# Minibinder edits against Haliovirga abyssi FtsQ

The binder covers a surface of β-strands and loops on the cell division protein FtsQ from Haliovirga abyssi, where hydrophobic side chains lie among polar and charged ones. All structures and binding outcomes here are computed, and none has been measured.

Target sequence, possibly a single domain: MEKKIYDFLEKSYFTVTNINLSGNTNLTVDIIKKLEKLKGKNIFYIDTKKLELFFNNDIRVEKIKIKKEIPDTIDIEIKERTPYIYINYNKKILIADKNCKIYANYNEYQNFDFIILTISDLKLLRNGYNILELLPQNLKNIVSEIIINEKEPEIILKDGTIFKIDKDVDREKYLIGLKLYKKLKLDGKNIKYIDLRFSDYIVM

Starting binder, 82 residues: MKLSRKEKKELRKLSREEWVKIIKKAFEKAIKEKIKKVLIKVGDLIFNIYFLGDGLFNVRVAGKKSKMVKSPEEFVEELLKQ

In silico complex, binder last:
Amino acid sequence: MEKKIYDFLEKSYFTVTNINLSGNTNLTVDIIKKLEKLKGKNIFYIDTKKLELFFNNDIRVEKIKIKKEIPDTIDIEIKERTPYIYINYNKKILIADKNCKIYANYNEYQNFDFIILTISDLKLLRNGYNILELLPQNLKNIVSEIIINEKEPEIILKDGTIFKIDKDVDREKYLIGLKLYKKLKLDGKNIKYIDLRFSDYIVM
Amino acid sequence: MKLSRKEKKELRKLSREEWVKIIKKAFEKAIKEKIKKVLIKVGDLIFNIYFLGDGLFNVRVAGKKSKMVKSPEEFVEELLKQ
Repeated sequence: MEKKIYDFLEKSYFTVTNINLSGNTNLTVDIIKKLEKLKGKNIFYIDTKKLELFFNNDIRVEKIKIKKEIPDTIDIEIKERTPYIYINYNKKILIADKNCKIYANYNEYQNFDFIILTISDLKLLRNGYNILELLPQNLKNIVSEIIINEKEPEIILKDGTIFKIDKDVDREKYLIGLKLYKKLKLDGKNIKYIDLRFSDYIVM
Repeated sequence: MKLSRKEKKELRKLSREEWVKIIKKAFEKAIKEKIKKVLIKVGDLIFNIYFLGDGLFNVRVAGKKSKMVKSPEEFVEELLKQ
């Protein structure tokens, strides 16, 4: 009789009643709903490693860590991926993070000032990121689009100016190209492109 | 800008007047947005529109070379020349 009461109270005592979320306050609603399903379960029967694997299979999730706070609480640190760039591929606009991970489709209700990386083949995605890593931040801020095709890539600035590049253009050439661009714009010159592929920095 | 045959086919699905209405709304939004940029998708066409100030816009179909225009009508004319 008394043991039955203690067994019952221990089962009720160890029922999950609280879920604490941290990390990212703007979680997608269906992720929140999946996490809330932990309520009402016995905390000892929750396999936190299996849950972490389950959520890590969700392409939107960058990081998750689940801890039990005995007797009745689950602490969840979860971070959704942060958008970094648009990918124009196969008549779609996709969204990718800083780690070269495509994880979402374009949402017309969110208007971000991201560079558009236009690629003919997903194999070229890393090539686009390699270019992005070389760009000085103040050049990156005025870039509209990077186009990678079967020929040499081009960078299109927000005003339509084209930087013609190849695989050998390094960060120093980008810095010099940006200085030249700024100088010509201050001088009131109308420029169509700056060619960074050659030592002479051809301008038209 | 040079459009593919499929892109040209998409352009023909709407009248000039319908295109001007759509593009005009996008130009107005680009002026109002803090970032001065609008990306819109109409069918299979993706348009990228930057307001540069002084009534000047840099516009394109994504993946194509851009053009400087001063009005939605001018952009639509450039599209329909194809």

Each trial edits the binder and is compared with the parent sequence, the best design up to that point.

## 1. Positions 46 and 60

With glutamate in place of Ile46 and glutamine in place of Arg60, the design ranks lower and has no reliable pose. In the parent, Ile46 on the second strand rests against the target's Ile93, while Arg60 on the third hydrogen-bonds to FtsQ's Ser144 and forms a salt bridge with its Glu145. Charging a hydrophobic contact or neutralizing the arginine could each be costly.

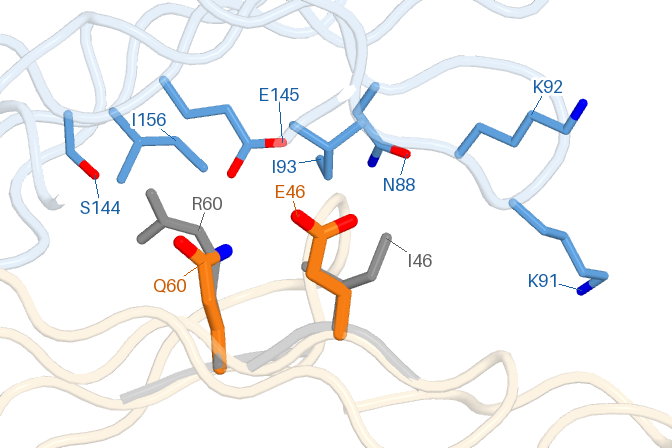
Glu46 and Gln60, laid onto the parent's pose near FtsQ's Ile93, Ser144 and Glu145, with old side chains gray, new ones orange and target residues blue. Only one of the repeated predictions is pictured each time, with dashes for its possible hydrogen bonds; the text counts only contacts that most of the models share.

## 2. Positions 50 and 62

Glutamate in place of Tyr50 and isoleucine in place of Ala62 make the design rank far higher, and both are carried forward. On the second strand, Glu50 keeps tyrosine's hydrogen bond to the target's Ser144 and its contact with Lys158, whose positive charge may offset the nearby acidic Asp113. In a loop, Ala62 hardly reaches FtsQ, whereas the larger Ile62 settles against its Asn88 and Ile116. That added packing plausibly helps, though neither edit is tested alone.

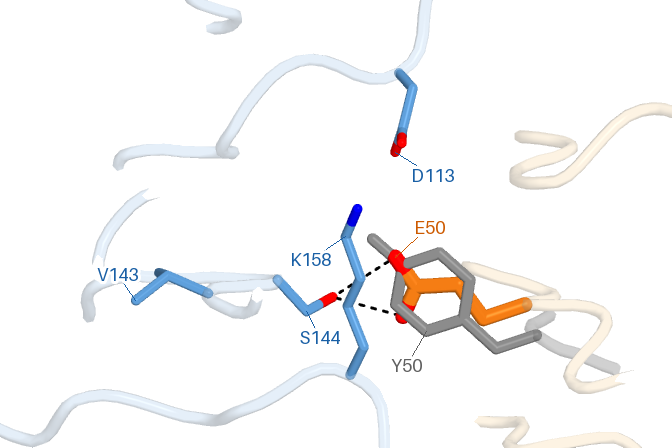
Glutamate in place of Tyr50, with FtsQ's Asp113, Ser144 and Lys158.

## 3. Positions 37 and 46

Glutamine in place of Lys37, with phenylalanine in place of Ile46, ranks about level with the parent, which is retained. On the first strand, Gln37 still touches the target's Asp113 but trades a hydrogen bond to Ser144 for one to the Phe114 backbone. Phe46 meets FtsQ's Lys92 and Ile93 as isoleucine does. Each substitute appears able to do similar work.

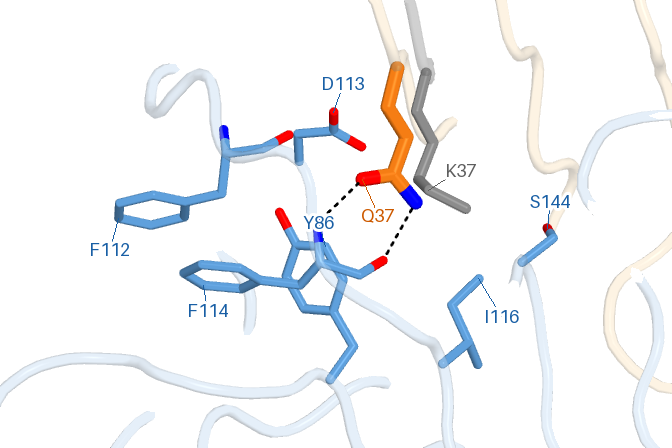
Glutamine in place of Lys37, with FtsQ's Asp113, Phe114 and Ser144.

## 4. Positions 44 and 50

This trial puts histidine in place of Asp44 and methionine in place of Glu50, and it ranks far lower. The parent's loop residue Asp44 forms a salt bridge with the target's Lys91, while His44 makes no lasting contact. Met50 stays against FtsQ's Lys158 but gives up the Ser144 hydrogen bond. These polar losses seem to outweigh any relief from removing a negative charge beside the target's Asp113.

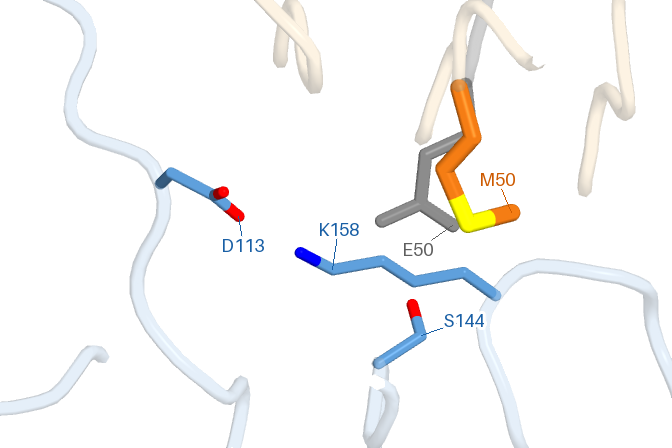
Methionine in place of Glu50, with FtsQ's Asp113, Ser144 and Lys158.

## 5. Positions 6 and 65

With glutamate in place of both Lys6 and Lys65, the design ranks higher and becomes the parent sequence. Position 6, in the first helix, has no consistent target contact before or after. In its loop, Lys65 lies against the target's Ile162, whereas Glu65 forms a salt bridge with Lys192. That charge pairing is the likelier explanation, although the edits are not separated.

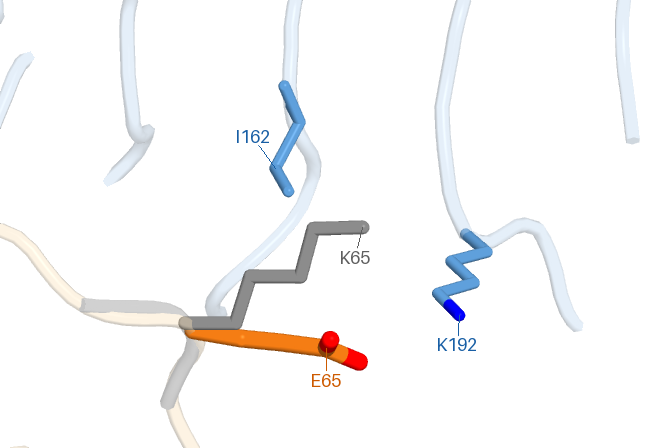
Glutamate in place of Lys65, with FtsQ's Ile162 and Lys192.

## 6. Positions 50 and 58

Phenylalanine in place of Glu50 and leucine in place of Asn58 rank far lower, leaving the binder's placement uncertain. Neither side chain can make the parent's hydrogen bonds, from Glu50 to the target's Ser144 and from third-strand Asn58 to the backbone of its Asp159. Bulky hydrophobic groups may suit this charged patch poorly.

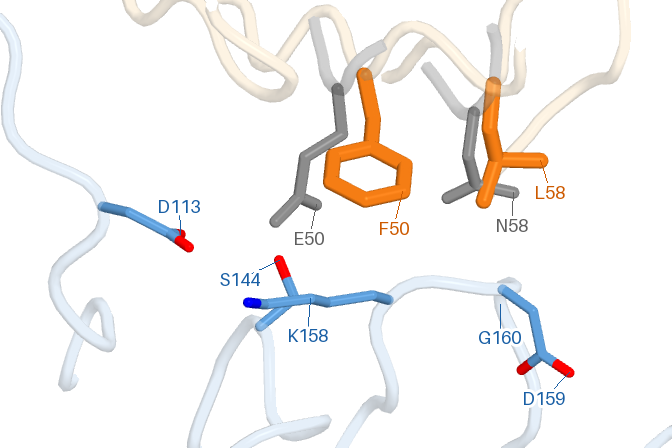
Phe50 and Leu58, with FtsQ's Ser144, Lys158 and Asp159.

## 7. Positions 39 and 48

Given tryptophan in place of Leu39 and aspartate in place of Asn48, the binder ranks far lower and finds no dependable pose. Leu39, on the first strand, nestles against the target's Tyr86, Tyr106 and Ile116, where an indole ring may be too large. Second-strand Asn48 only grazes FtsQ's Ile116 and Ser144, but aspartate there could leave a charge unpaired.

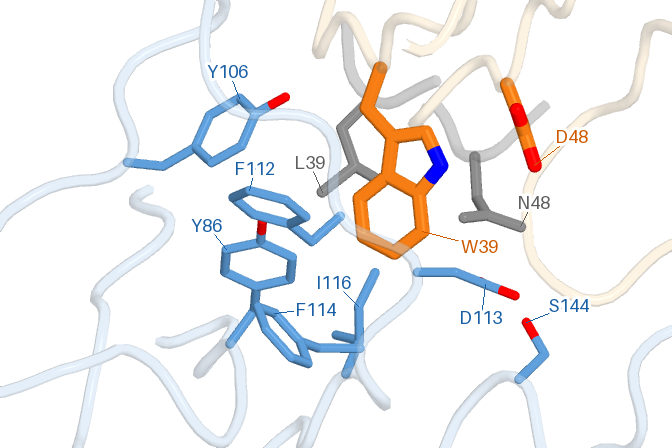
Trp39 and Asp48, with FtsQ's Tyr86, Tyr106, Ile116 and Ser144.

## 8. Positions 62 and 65

Glutamine in place of both Ile62 and Glu65 ranks far lower, with no convincing complex. These loop edits remove the hydrophobic side chain that meets the target's Asn88 and Ile116, and the charge that pairs with its Lys192. A neutral amide probably substitutes poorly in at least one of those roles.

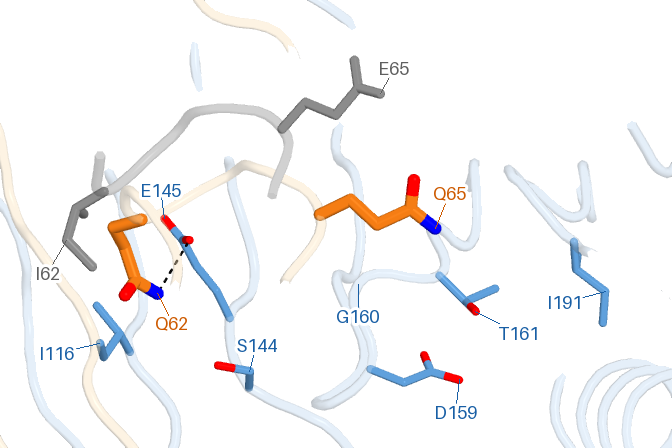
Gln62 and Gln65, with FtsQ's Ile116, Glu145 and Gly160.

## 9. Positions 44 and 52

The variant with serine in place of Asp44 and arginine in place of Leu52 ranks far lower, and its pose is unresolved. Serine cannot keep the salt bridge to the target's Lys91. Leu52, on the second strand, just brushes FtsQ's Lys158, so arginine might also bring like charges together.

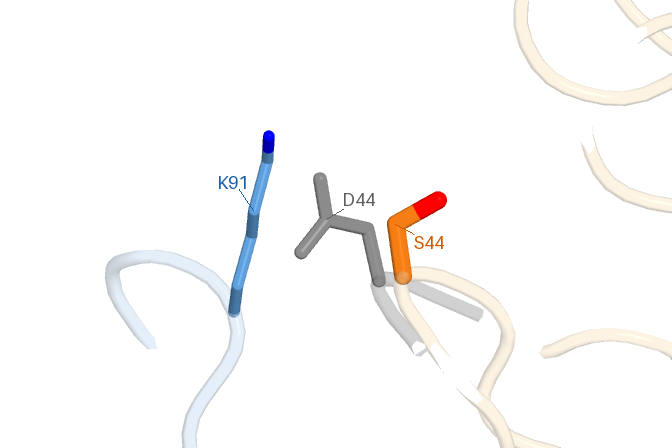
Serine in place of Asp44, with FtsQ's Lys91.

## 10. Positions 37 and 48

Tyrosine in place of Lys37 and phenylalanine in place of Asn48 leave the design ranking far lower, without a trustworthy pose. In the parent, Lys37 hydrogen-bonds to the target's Ser144 and Asn48 lies near it. Since glutamine is tolerated at 37 in trial 3, crowding by aromatic rings seems a better explanation than lost charge.

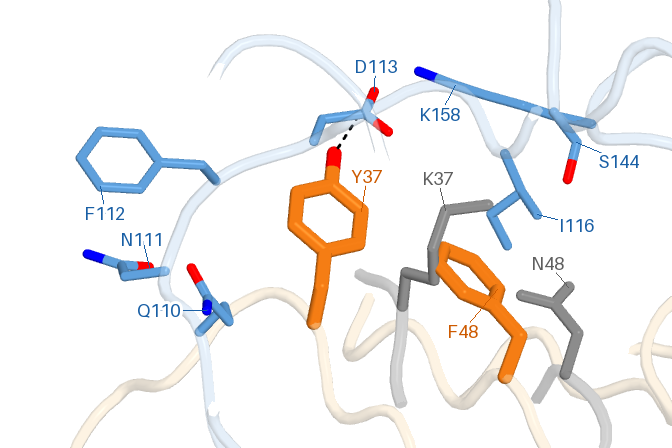
Tyr37 and Phe48, with FtsQ's Asp113, Ile116 and Ser144.

## 11. Positions 29 and 63

With glutamate in place of Lys29 and tyrosine in place of Gly63, the design ranks far lower. Lys29, in the second helix, scarcely reaches the target's Asn111, and Glu29 has no stable contact. Tyr63 loses glycine's backbone hydrogen bond to FtsQ's Glu145 and gains no steady contact in return. The loop may need glycine's small size or flexibility to approach closely.

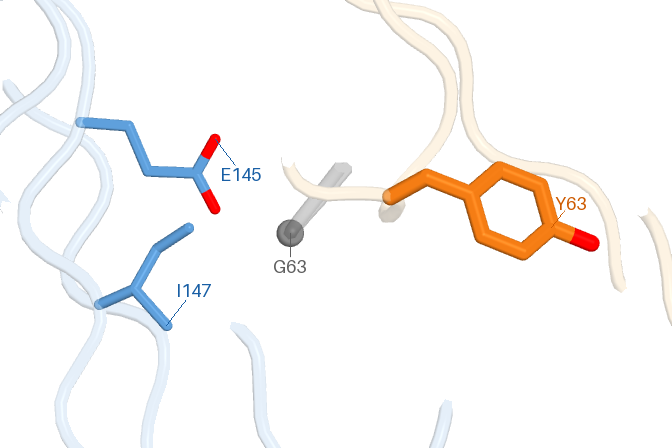
Tyrosine in place of Gly63, with FtsQ's Glu145 and Ile147.

## 12. Positions 48 and 63

Phenylalanine in place of Asn48, now with alanine in place of Gly63, ranks far lower and cannot be placed with confidence. Even a methyl group might disturb the loop's backbone bond to the target's Glu145. However, Phe48, beside FtsQ's Ile116 and Ser144, also appears in trial 10 and could account for the drop itself.

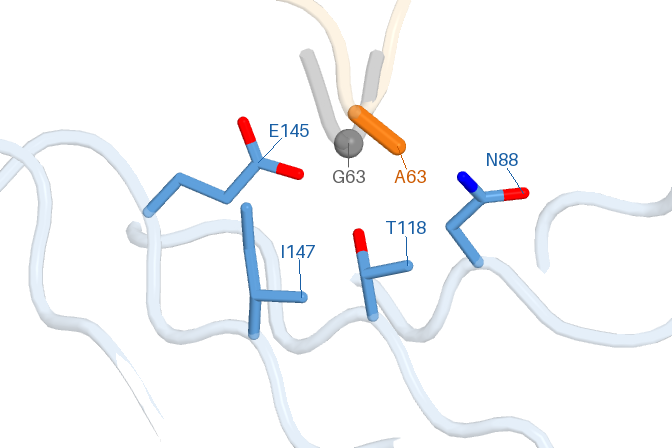
Alanine in place of Gly63, with FtsQ's Asn88, Thr118, Glu145 and Ile147.

## 13. Positions 41 and 66

Aspartate in place of Lys41, together with leucine in place of Ser66, ranks far lower. First-strand Lys41 and loop residue Ser66 only skim the target's Lys91 and Gly160, respectively, and neither replacement holds a contact. Elsewhere, the binder's Glu65 loses its salt bridge to FtsQ's Lys192, and its Lys37 lets go of Ser144. The harm may therefore be indirect.

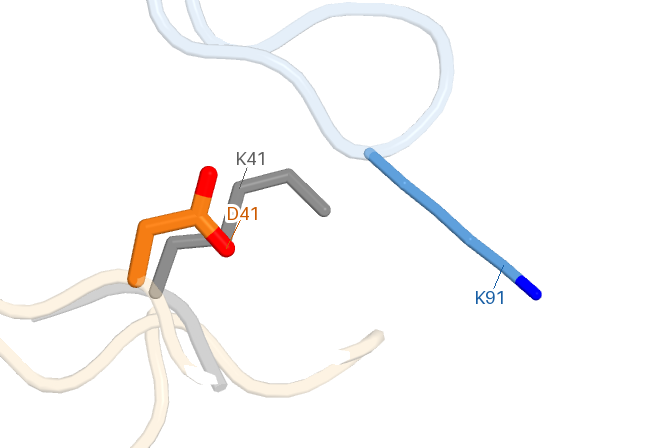
Aspartate in place of Lys41, with FtsQ's Lys91.

## 14. Positions 29 and 60

Introducing phenylalanine in place of Lys29 and tyrosine in place of Arg60 gives a design that ranks far lower, with no credible pose. Lys29 is peripheral, but Arg60 hydrogen-bonds to the target's Ser144, lies against Ile156 and pairs with Glu145. Tyrosine, like glutamine in trial 1, lacks the charge for that salt bridge, making it the likelier cause.

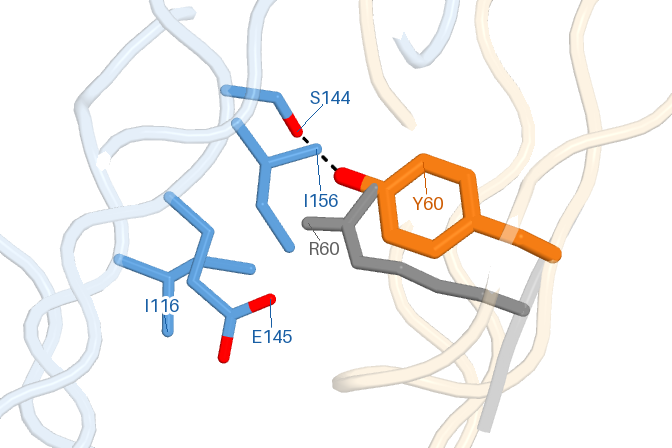
Tyrosine in place of Arg60, with FtsQ's Ser144, Glu145 and Ile156.

## 15. Positions 44 and 64

With tryptophan in place of Asp44 and methionine in place of Lys64, the binder ranks far lower. Trp44 still touches the target's Lys91, but packing apparently cannot replace the salt bridge. Met64 loses a faint loop contact with FtsQ's Ile156. Nearby, the binder's Arg60, Ile62 and Gly63 each shed an interaction, so loop displacement may contribute too.

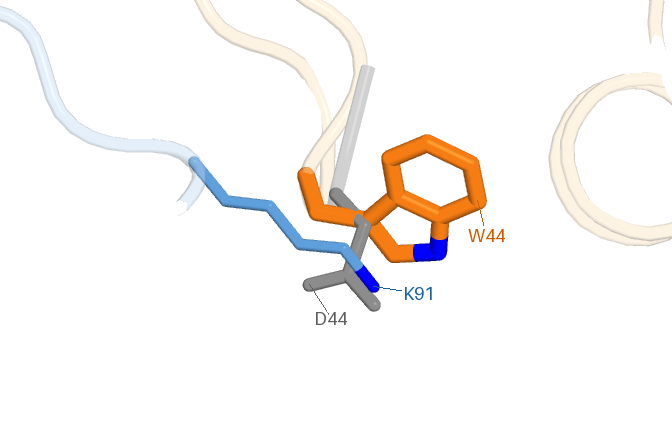
Tryptophan in place of Asp44, with FtsQ's Lys91.

## 16. Positions 38 and 58

Serine in place of Val38 and alanine in place of Asn58 rank higher, and the pair enters the parent sequence. First-strand Val38 has only marginal contact with the target's Asn111, and Ser38 has none that persists. Ala58 stays against FtsQ's Asp159 without asparagine's hydrogen bond, so that bond appears dispensable. The binder's Asn48 now hydrogen-bonds to the target's Ser144, and its Glu50 rests against that serine. Smaller side chains may let the sheet settle better, but neither edit can be credited alone.

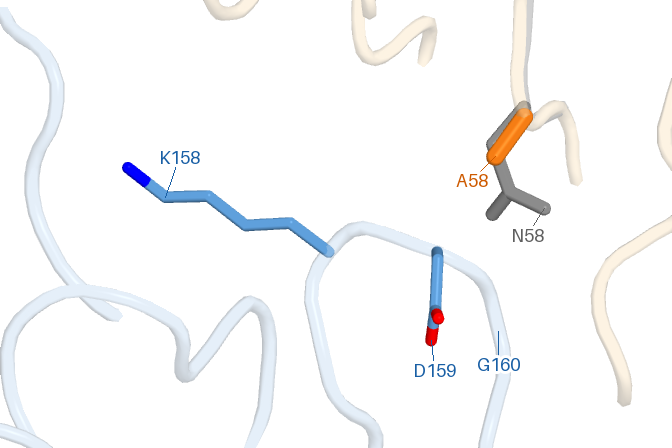
Alanine in place of Asn58, with FtsQ's Lys158, Asp159 and Gly160.

## 17. Positions 50 and 52

Glutamine in place of Glu50, with tyrosine in place of Leu52, ranks far lower and yields no reliable pose. Glutamine could still hydrogen-bond to the target's Ser144, which hints that glutamate's charge near Lys158 matters. Alternatively, tyrosine may be too bulky where Leu52 meets FtsQ's Asp159.

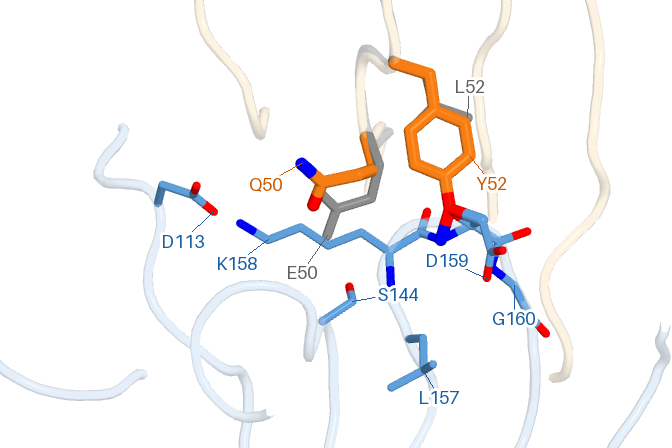
Gln50 and Tyr52, with FtsQ's Ser144, Lys158 and Asp159.

## The final design and the target's preferences

The best design comes from trial 16. It carries Glu6, Ser38, Glu50, Ala58, Ile62 and Glu65, ranks far higher than the start and has a confidently predicted interface.

Final binder: MKLSREEKKELRKLSREEWVKIIKKAFEKAIKEKIKKSLIKVGDLIFNIEFLGDGLFAVRVIGKESKMVKSPEEFVEELLKQ

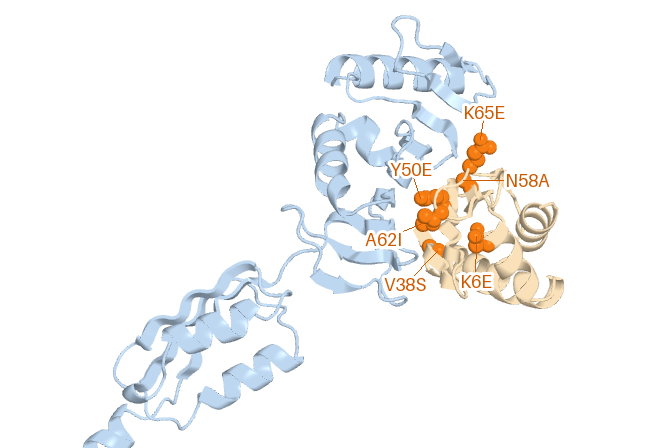
The final complex, with FtsQ pale blue, the binder pale orange and side chains that differ from the start as orange spheres.

The predictions favor a sheet that combines moderately sized hydrophobic side chains with matched charges, though paired edits make each preference an inference. The binder's Leu39 fits the target's Tyr86, Tyr106 and Ile116, and its Ile62 meets Asn88 and Ile116. Position 46 takes isoleucine or phenylalanine against FtsQ's Ile93.

The favored salt bridges join the binder's Asp44, Arg60 and Glu65 to the target's Lys91, Glu145 and Lys192, respectively. Around FtsQ's Ser144, the binder does best with polar residues: lysine or glutamine at 37, asparagine at 48 and glutamate at 50. Alanine suffices at 58, and glycine at 63 keeps a backbone bond to the target's Glu145.

The predictions argue against neutralizing the binder's charges at 44, 50, 60 or 65, placing acids at 46 or 48, and adding bulk at 39, 48, 52 or 63.